# Mutations in a minibinder against an Amblyomma lipocalin-family protein

The target was a lipocalin/cytosolic fatty-acid binding domain-containing protein from Amblyomma.

Target sequence: MIFNLGLCLCAIATAVGADDITDLGWEFLDIREMVKSNERLVVDKRTHSTHTHFRCQSALKMEDLGNLKYKYNLKARNGTAPSAPYVSGNVNVQLEEIKGKSGKYMATYTDQANTEFSLFLMNKDKDGKCFVIFVEKSNGQTGCELLVTTSALQTEIPSDCQVFYSRSCRGGSVQLYEKTCKYD

Starting binder sequence: MTEEEQEVAFQGLMAQDNGDLPSPSAAAVAIRLLLEQGQPEEAREFLEGWLEAFREREREEAEQ

This is the structural model for those sequences.
Amino acid sequence: MIFNLGLCLCAIATAVGADDITDLGWEFLDIREMVKSNERLVVDKRTHSTHTHFRCQSALKMEDLGNLKYKYNLKARNGTAPSAPYVSGNVNVQLEEIKGKSGKYMATYTDQANTEFSLFLMNKDKDGKCFVIFVEKSNGQTGCELLVTTSALQTEIPSDCQVFYSRSCRGGSVQLYEKTCKYD
Amino acid sequence: MTEEEQEVAFQGLMAQDNGDLPSPSAAAVAIRLLLEQGQPEEAREFLEGWLEAFREREREEAEQ
């Protein structure tokens, strides 16, 4: 039954993303607006991989490797208990122009299981304190993530991203950020 | 554990969390990390989940 999975090179993104996100006519933003942040980006919640024991997931840009490639340190607490240990690792993130959208970029990286992740910026606030991304995985899973800078966590997550996420990112969410999360 | 080994372990943990099958070497290093962190039940659960995913991969390949 290879036929059903290989009908279109863009089929996973368009078929899975054809529900709410693309049906609303929203245009992808330029993910470079998120990548330029030097703050730690905390994943507040997500709609993919929702059966997870990880908490406190975050990403920190460690190095500009040139040629639109960046080293990011991903960190998470491995367990729902506040005393659970943290794990971390680096990934190389590559930015690429979105096909058919001159001047707008998406991001990709590959994990140790050879799953390719494609990340598209869908929404942000005007000050770059929060972001909503659409995540597409080569294993066919997709979902949204709401990311917040560490400085914005000291106050409130901007309503721009909260409203967008609640309206556009259908499905169950797992809350990953907790007040007990520690970031350096 | 070295930084490189920690990266491999992290990637193995995240891959399984995403519903993927990490390589046997990544799975082994992830289990070792969990044991070194004093999380033997989590290590056992990781291994059981890994073995189940491995059986599914083998079954799917046999049907090809």
């Amino acid at each position: 039954m290879i036929f059903n999975l290989g009908l279109c090179l863009c089929a996973i993104a368009t078929a899975v993303g054809a529900d709410d996100i693309t049906d609303l006519g929203w245009e992808f933003l330029d993910i470079r607006e998120m990548v330029k942040s030097n703050e730690r980006l905390v994943v507040d919640k997500r709609t993919h991989s929702t059966h997870t024991h990880f908490r406190c997931q975050s990403a920190l840009k460690m190095e500009d490797l040139g040629n639109l490639k960046y080293k990011y340190n991903l960190k998470a607490r491995n367990g729902t208990a506040p005393s659970a240990p943290y794990v971390s690792g680096n990934v190389n993130v590559q930015l690429e122009e979105i096909k058919g959208k001159s001047g707008k970029y998406m991001a990709t990286y590959t994990d140790q299981a050879n799953t390719e992740f494609s990340l598209f910026l869908m929404n942000k606030d005007k000050d770059g304190k929060c972001f909503v991304i659409f995540v597409e995985k080569s294993n066919g899973q997709t979902g949204c993530e709401l990311l917040v800078t560490t400085s914005a966590l000291q106050t409130e997550i901007p309503s721009d991203c909260q409203v967008f996420y609640s309206r556009s990112c259908r499905g169950g969410s797992v809350q990953l950020y907790e007040k007990t999360c520690k970031y350096d | 554990m070295t930084e490189e080994e920690q990266e491999v372990a992290f990637q193995g943990l995240m891959a399984q969390d995403n519903g993927d099958l990490p390589s046997p070497s990544a799975a082994a290093v992830a289990i070792r990390l969990l044991l070194e962190q004093g999380q033997p039940e989590e290590a056992r659960e990781f291994l059981e989940g890994w073995l189940e995913a491995f059986r599914e991969r083998e079954r799917e390949e046999a049907e090809q």

All structures and outcomes described here were predicted by a model, and none was measured experimentally.

## Leu13Gly and Asp17Phe

Both mutations lay in the binder's first helix, where Leu13 rested against target Val87, and Asp17 formed a salt bridge with target Arg46, hydrogen-bonded to Thr52 and touched Phe54. The variant ranked far worse than its parent, the best design so far, and had no reliable binding pose. Lost packing, lost charge pairing or glycine's weak helix propensity could each have contributed.

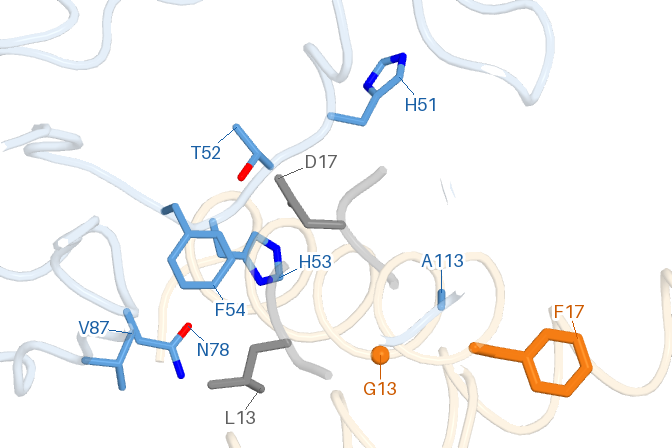
Leu13Gly and Asp17Phe overlaid on the parent's pose near target Thr52, Phe54 and Val87, with old side chains gray, new ones orange and target residues blue. Throughout, dashed lines are the polar contacts of just the one model drawn; the text counts only contacts that most of the models share.

## Phe10Ser

Binder Phe10, also in helix 1, lay across target Leu74, Val87, Ser88 and Gly89. Serine was predicted to be highly damaging. The model could not place this variant reliably, probably because a small polar group cannot cover that strand surface.

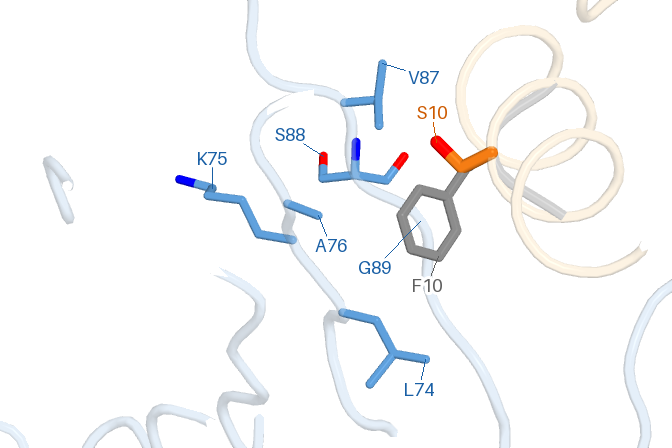
Phe10Ser overlaid on the parent's pose, beside target Leu74 and Val87 to Gly89.

## Phe10Ala and Leu13Ala

This variant shortened two binder side chains that both touched target Val87. The calculation strongly disfavored it, and no dependable pose emerged. Since alanine suits helices, missing hydrophobic bulk was a likelier cause than a weakened helix.

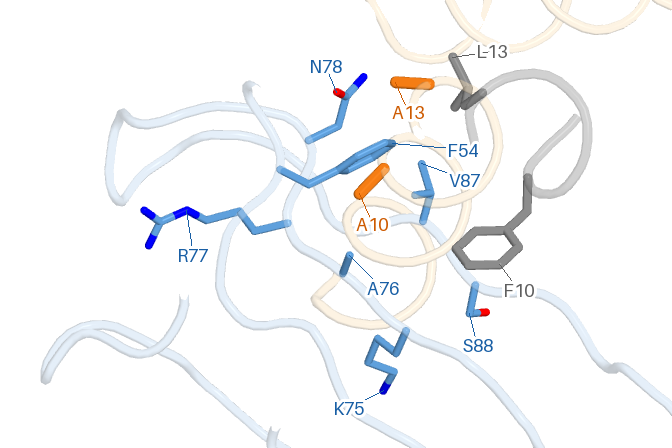
Phe10Ala and Leu13Ala overlaid on the parent's pose, near target Phe54, Val87 and Ser88.

## Asn18His

In helix 1, binder Asn18 hydrogen-bonded to target Ser49 and Lys137, touched Phe117 and reached Gln141 through its backbone. With histidine the design ranked worse and its placement became uncertain. The larger ring may have fitted poorly where the compact amide had found partners.

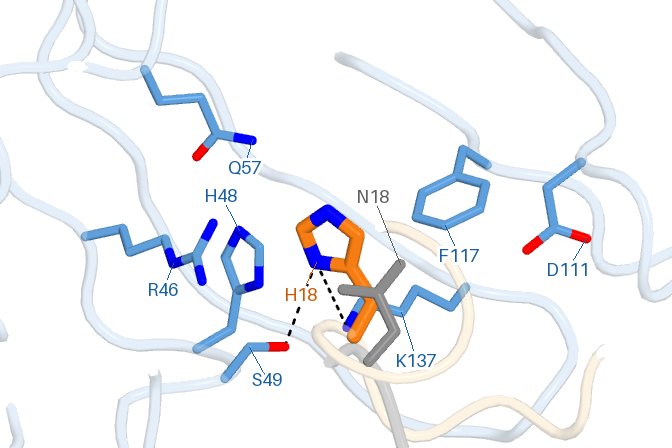
Asn18His with target Ser49, Phe117 and Lys137.

## Leu21Gln

Leu21, in the binder loop after helix 1, only grazed target Ala113. Glutamine was predicted to be harmful, leaving no trustworthy pose. So faint a contact did not explain the result.

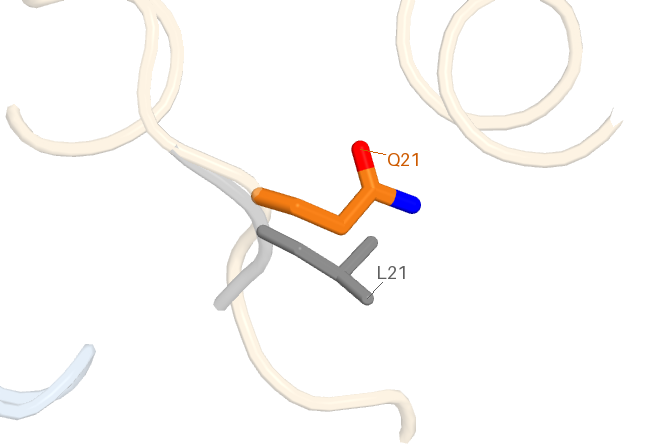
Leu21Gln, with no target residue near enough to be drawn.

## Glu7Tyr and Asp17Ala

Binder Glu7, early in helix 1, lay against target Gly89 and hydrogen-bonded to Asn90, while Asp17 paired with target Arg46. Replacing both was predicted to be very damaging, and the binder had no well-defined position. Two polar anchors may have been lost together, although their effects could not be separated.

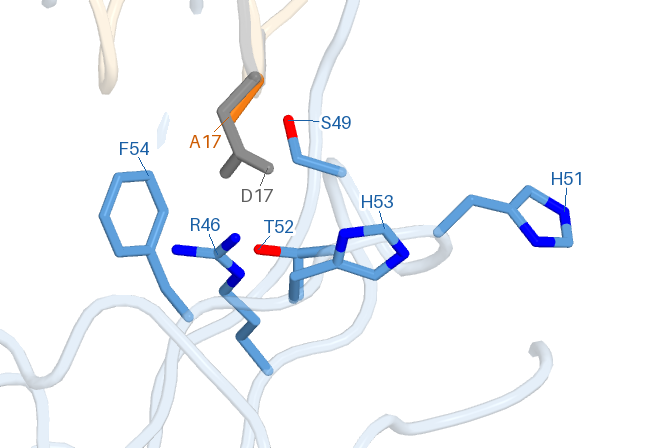
Asp17Ala overlaid on the parent's pose, near target Arg46, Thr52 and Phe54.

## Phe10Gln

Here glutamine replaced the binder ring covering target Leu74 and Val87 to Gly89. The variant ranked worse and lacked a reliable pose. Its drop was smaller than serine's, suggesting that a longer side chain recovered some coverage without matching a hydrophobic ring.

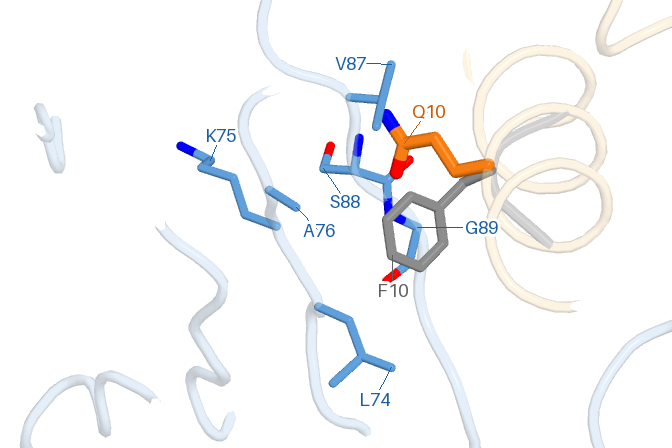
Phe10Gln overlaid on the parent's pose, beside target Leu74 and Val87 to Gly89.

## Ala15Glu

Binder Ala15, in helix 1, sat just within reach of target Asp111 and Ala113. Glutamate was strongly disfavored by the calculation, which settled on no clear pose. It plausibly crowded the site and brought a negative charge too near Asp111.

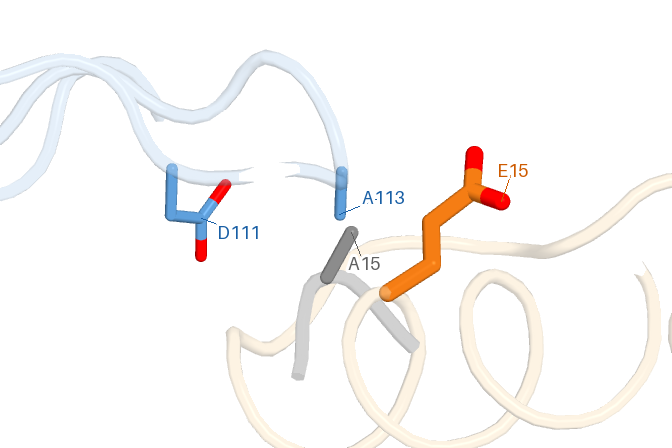
Ala15Glu with target Asp111 and Ala113.

## Asp20Tyr

Binder loop residue Asp20 hydrogen-bonded to target Thr115 and Asn139 and lay close to the similarly charged Asp111. Tyrosine was predicted to be advantageous, and this variant became the parent.

The new side chain packed against target Thr115, Lys137 and Asn139, with hydrogen bonds to Ser138 and the backbones of Glu116 and Ser138. Binder Asp17 and Gly19 gained backbone hydrogen bonds to target Ser49 and Asn139, respectively, while binder Asn18 lost its bonds to Ser49 and Gln141. Relief of charge repulsion and broader packing probably outweighed those losses.

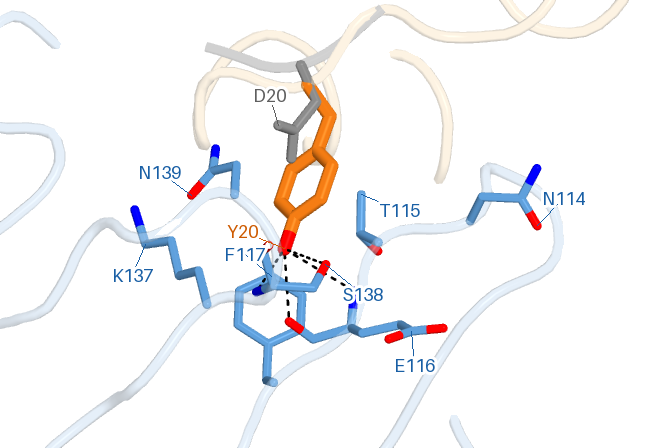
Asp20Tyr among target Thr115, Glu116, Lys137, Ser138 and Asn139.

## Ala26Met and Glu45Arg

Ala26, in binder helix 2, had no consistent target contact, and Glu45, in helix 3, only brushed target His53. The calculation favored the pair, and both were carried forward. Met26 reached target Gln112 and Ala113, while Arg45 packed against His53. These long side chains apparently widened the interface, but neither could be credited alone.

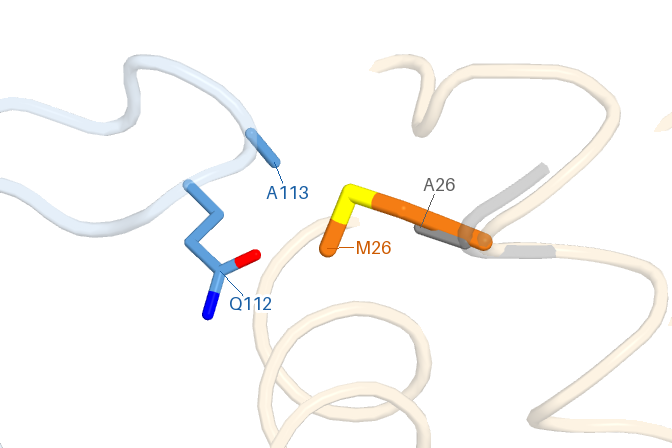
Ala26Met with target Gln112 and Ala113.

## Gln11Asn and Gly19Trp

Binder Gln11, in helix 1, touched target Asp111 and hydrogen-bonded to the Gln112 backbone, while loop residue Gly19 lay at the fringe of target Asn139 and Gln141. This variant ranked far worse, with no credible pose. Asparagine may have been too short, or tryptophan too bulky for a loop position that needed glycine's flexibility.

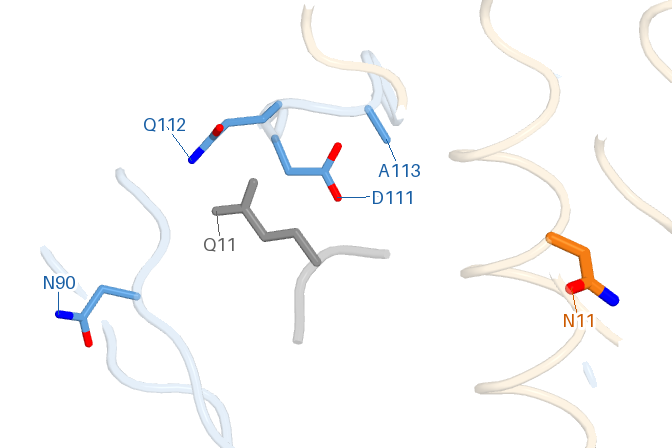
Gln11Asn overlaid on the parent's pose, near target Asn90, Asp111 and Gln112.

## Phe10Tyr and Leu13Gly

These mutations added a hydroxyl to the binder ring on target Leu74 and Val87 and removed the neighboring leucine, which also touched Val87. Together they were predicted to be severely harmful, and the binding pose became uncertain. Because Leu13Gly had appeared in another poorly ranked variant, tyrosine could not be blamed on this evidence.

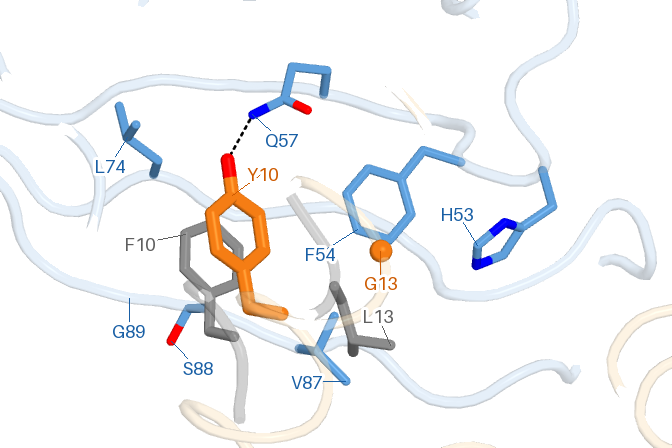
Phe10Tyr and Leu13Gly near target Phe54, Leu74 and Val87.

## Gln11His

Binder Gln11, which lay against target Asp111 and Gln112 and bonded to the latter's backbone, was now changed alone. The variant ranked better and became the parent. His11 kept the packing but hydrogen-bonded to the backbone of target Asn90 instead. Its rigid, polar ring seemed well sized to bridge Asn90 and the Asp111–Gln112 segment.

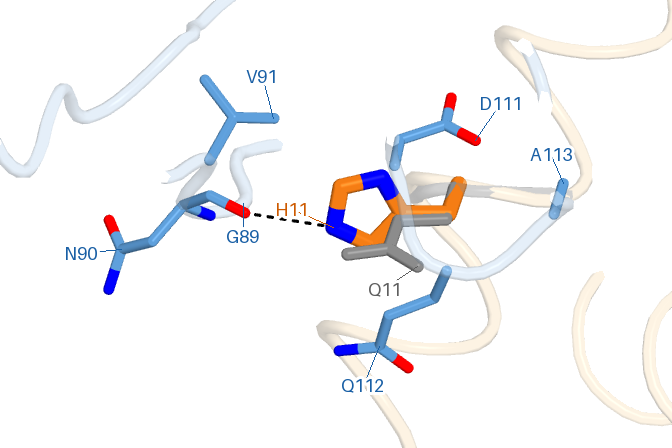
Gln11His with target Asn90, Asp111 and Gln112.

## Ala15Arg and Asp17Gly

In the parent, binder Ala15 skimmed target Ala113 and Thr115, and Asp17 engaged target Arg46, Ser49, Thr52 and Phe54. The calculation heavily disfavored the double mutation and gave no dependable pose. Arginine may have crowded position 15, as suspected for glutamate, but glycine also removed the salt bridge and could have loosened the helix.

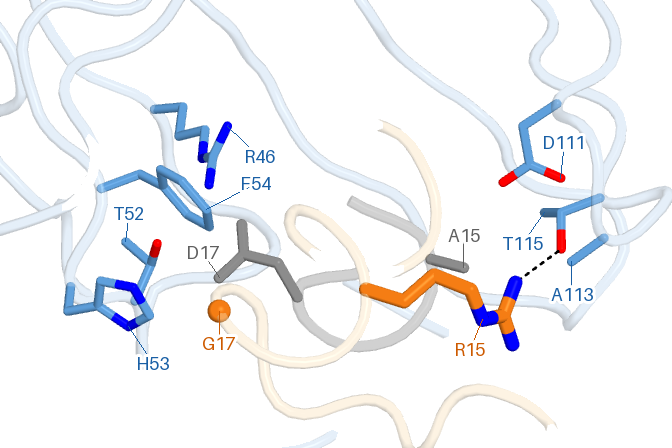
Ala15Arg and Asp17Gly near target Arg46, Thr52, Ala113 and Thr115.

## Gln39Lys

Gln39, in the binder loop after helix 2, touched target Pro85 and hydrogen-bonded to both the side chain and backbone of Asn78. Lysine was predicted to be damaging. It retained the packing and backbone bond, but the side-chain bond disappeared, as did binder Gln37's bond to the target Tyr86 backbone. An amide, able to both donate and accept hydrogen bonds, probably suited this site better.

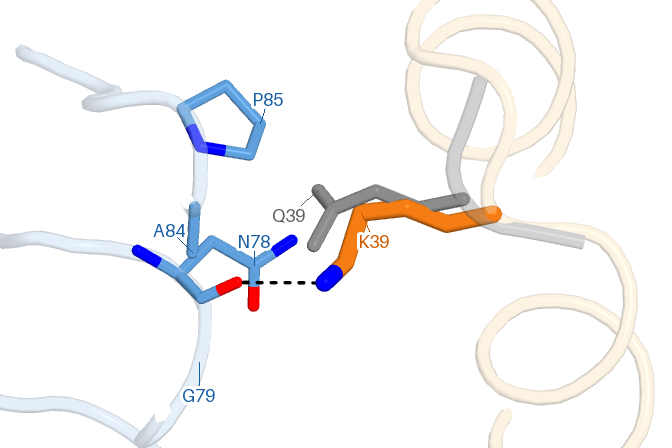
Gln39Lys with target Asn78 and Pro85.

## His11Tyr

Tyrosine replaced the binder histidine that linked target Asn90 with Asp111 and Gln112. The design ranked far worse. The binder adopted a different pose, with Tyr11 against target Phe54, Ala76, Val87 and Ser88 and hydrogen-bonded to Gln57. The larger ring may not have fitted the original site.

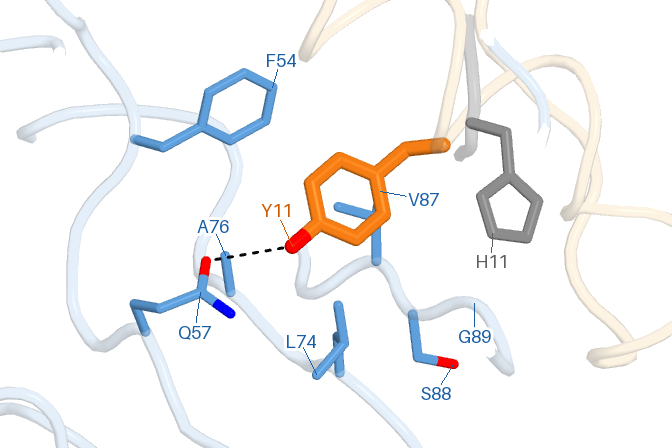
His11Tyr with target Phe54, Gln57, Ala76, Val87 and Ser88.

## His11Val

This mutation put a small, branched side chain in place of binder His11, the partner of the target Asn90 backbone. It was disfavored by the calculation. Val11 touched target Asp111, Gln112 and Ala113 but could not supply the hydrogen bond. Binder Glu7 and Leu13 also lost contact with target Gly89 and Phe54, respectively, suggesting a less well seated helix.

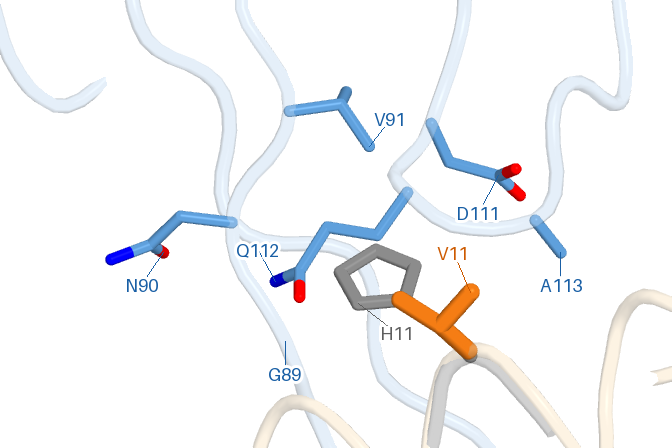
His11Val with target Asn90 and Asp111 to Ala113.

## His11Asn

Asparagine offered a smaller polar group at the binder position between target Asn90, Asp111 and Gln112. The change was predicted to be harmful. Asn11 touched only Gln112, so polarity without histidine's reach appeared insufficient.

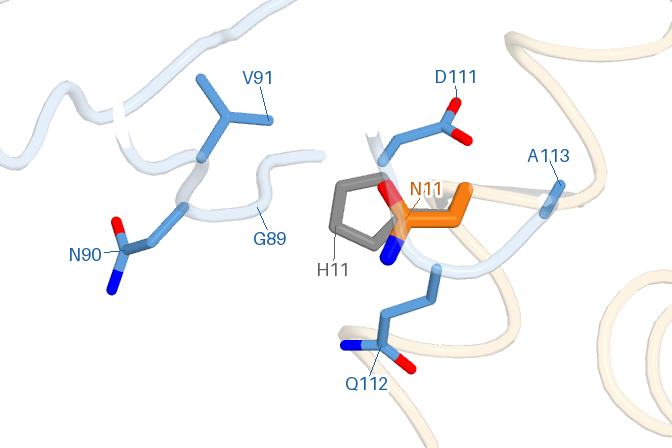
His11Asn with target Asn90, Asp111 and Gln112.

## The resulting design

The best design carried Gln11His, Asp20Tyr, Ala26Met and Glu45Arg. It ranked far better than the starting binder, and its interface was predicted with confidence.

Final binder sequence: MTEEEQEVAFHGLMAQDNGYLPSPSMAAVAIRLLLEQGQPEEARRFLEGWLEAFREREREEAEQ

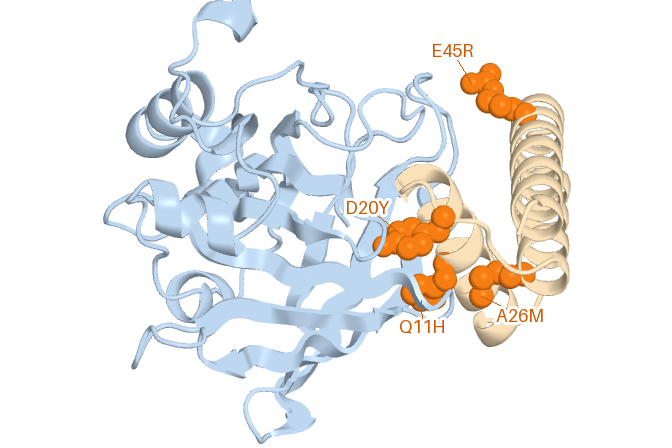
The final complex, with the target pale blue, the binder pale orange and side chains differing from the start as orange spheres.

## What this target wants from a binder

The predictions favored an interface carried by helix 1 and the following loop. Its hydrophobic center was binder Phe10, with Leu13 and Met14, covering target Phe54, Leu74 and Val87 to Gly89. Around it, the calculation preferred histidine at position 11 to reach the target Asn90 backbone, asparagine at 18 beside target Lys137, and tyrosine at 20 along target Thr115 and Lys137 to Asn139. Binder Glu7 bonded to target Asn90 and Asp17 paired with target Arg46, although these, like Leu13, were never mutated alone.

At the edges, the predictions favored an amide at binder position 39 for target Asn78, and the long side chains of Met26 and Arg45, tested only together, against target Gln112, Ala113 and His53. They argued against small or polar residues at position 10, a larger ring or shorter side chain at 11, glutamine at 21, glycine within helix 1, and acidic residues at 15 or 20, close to target Asp111.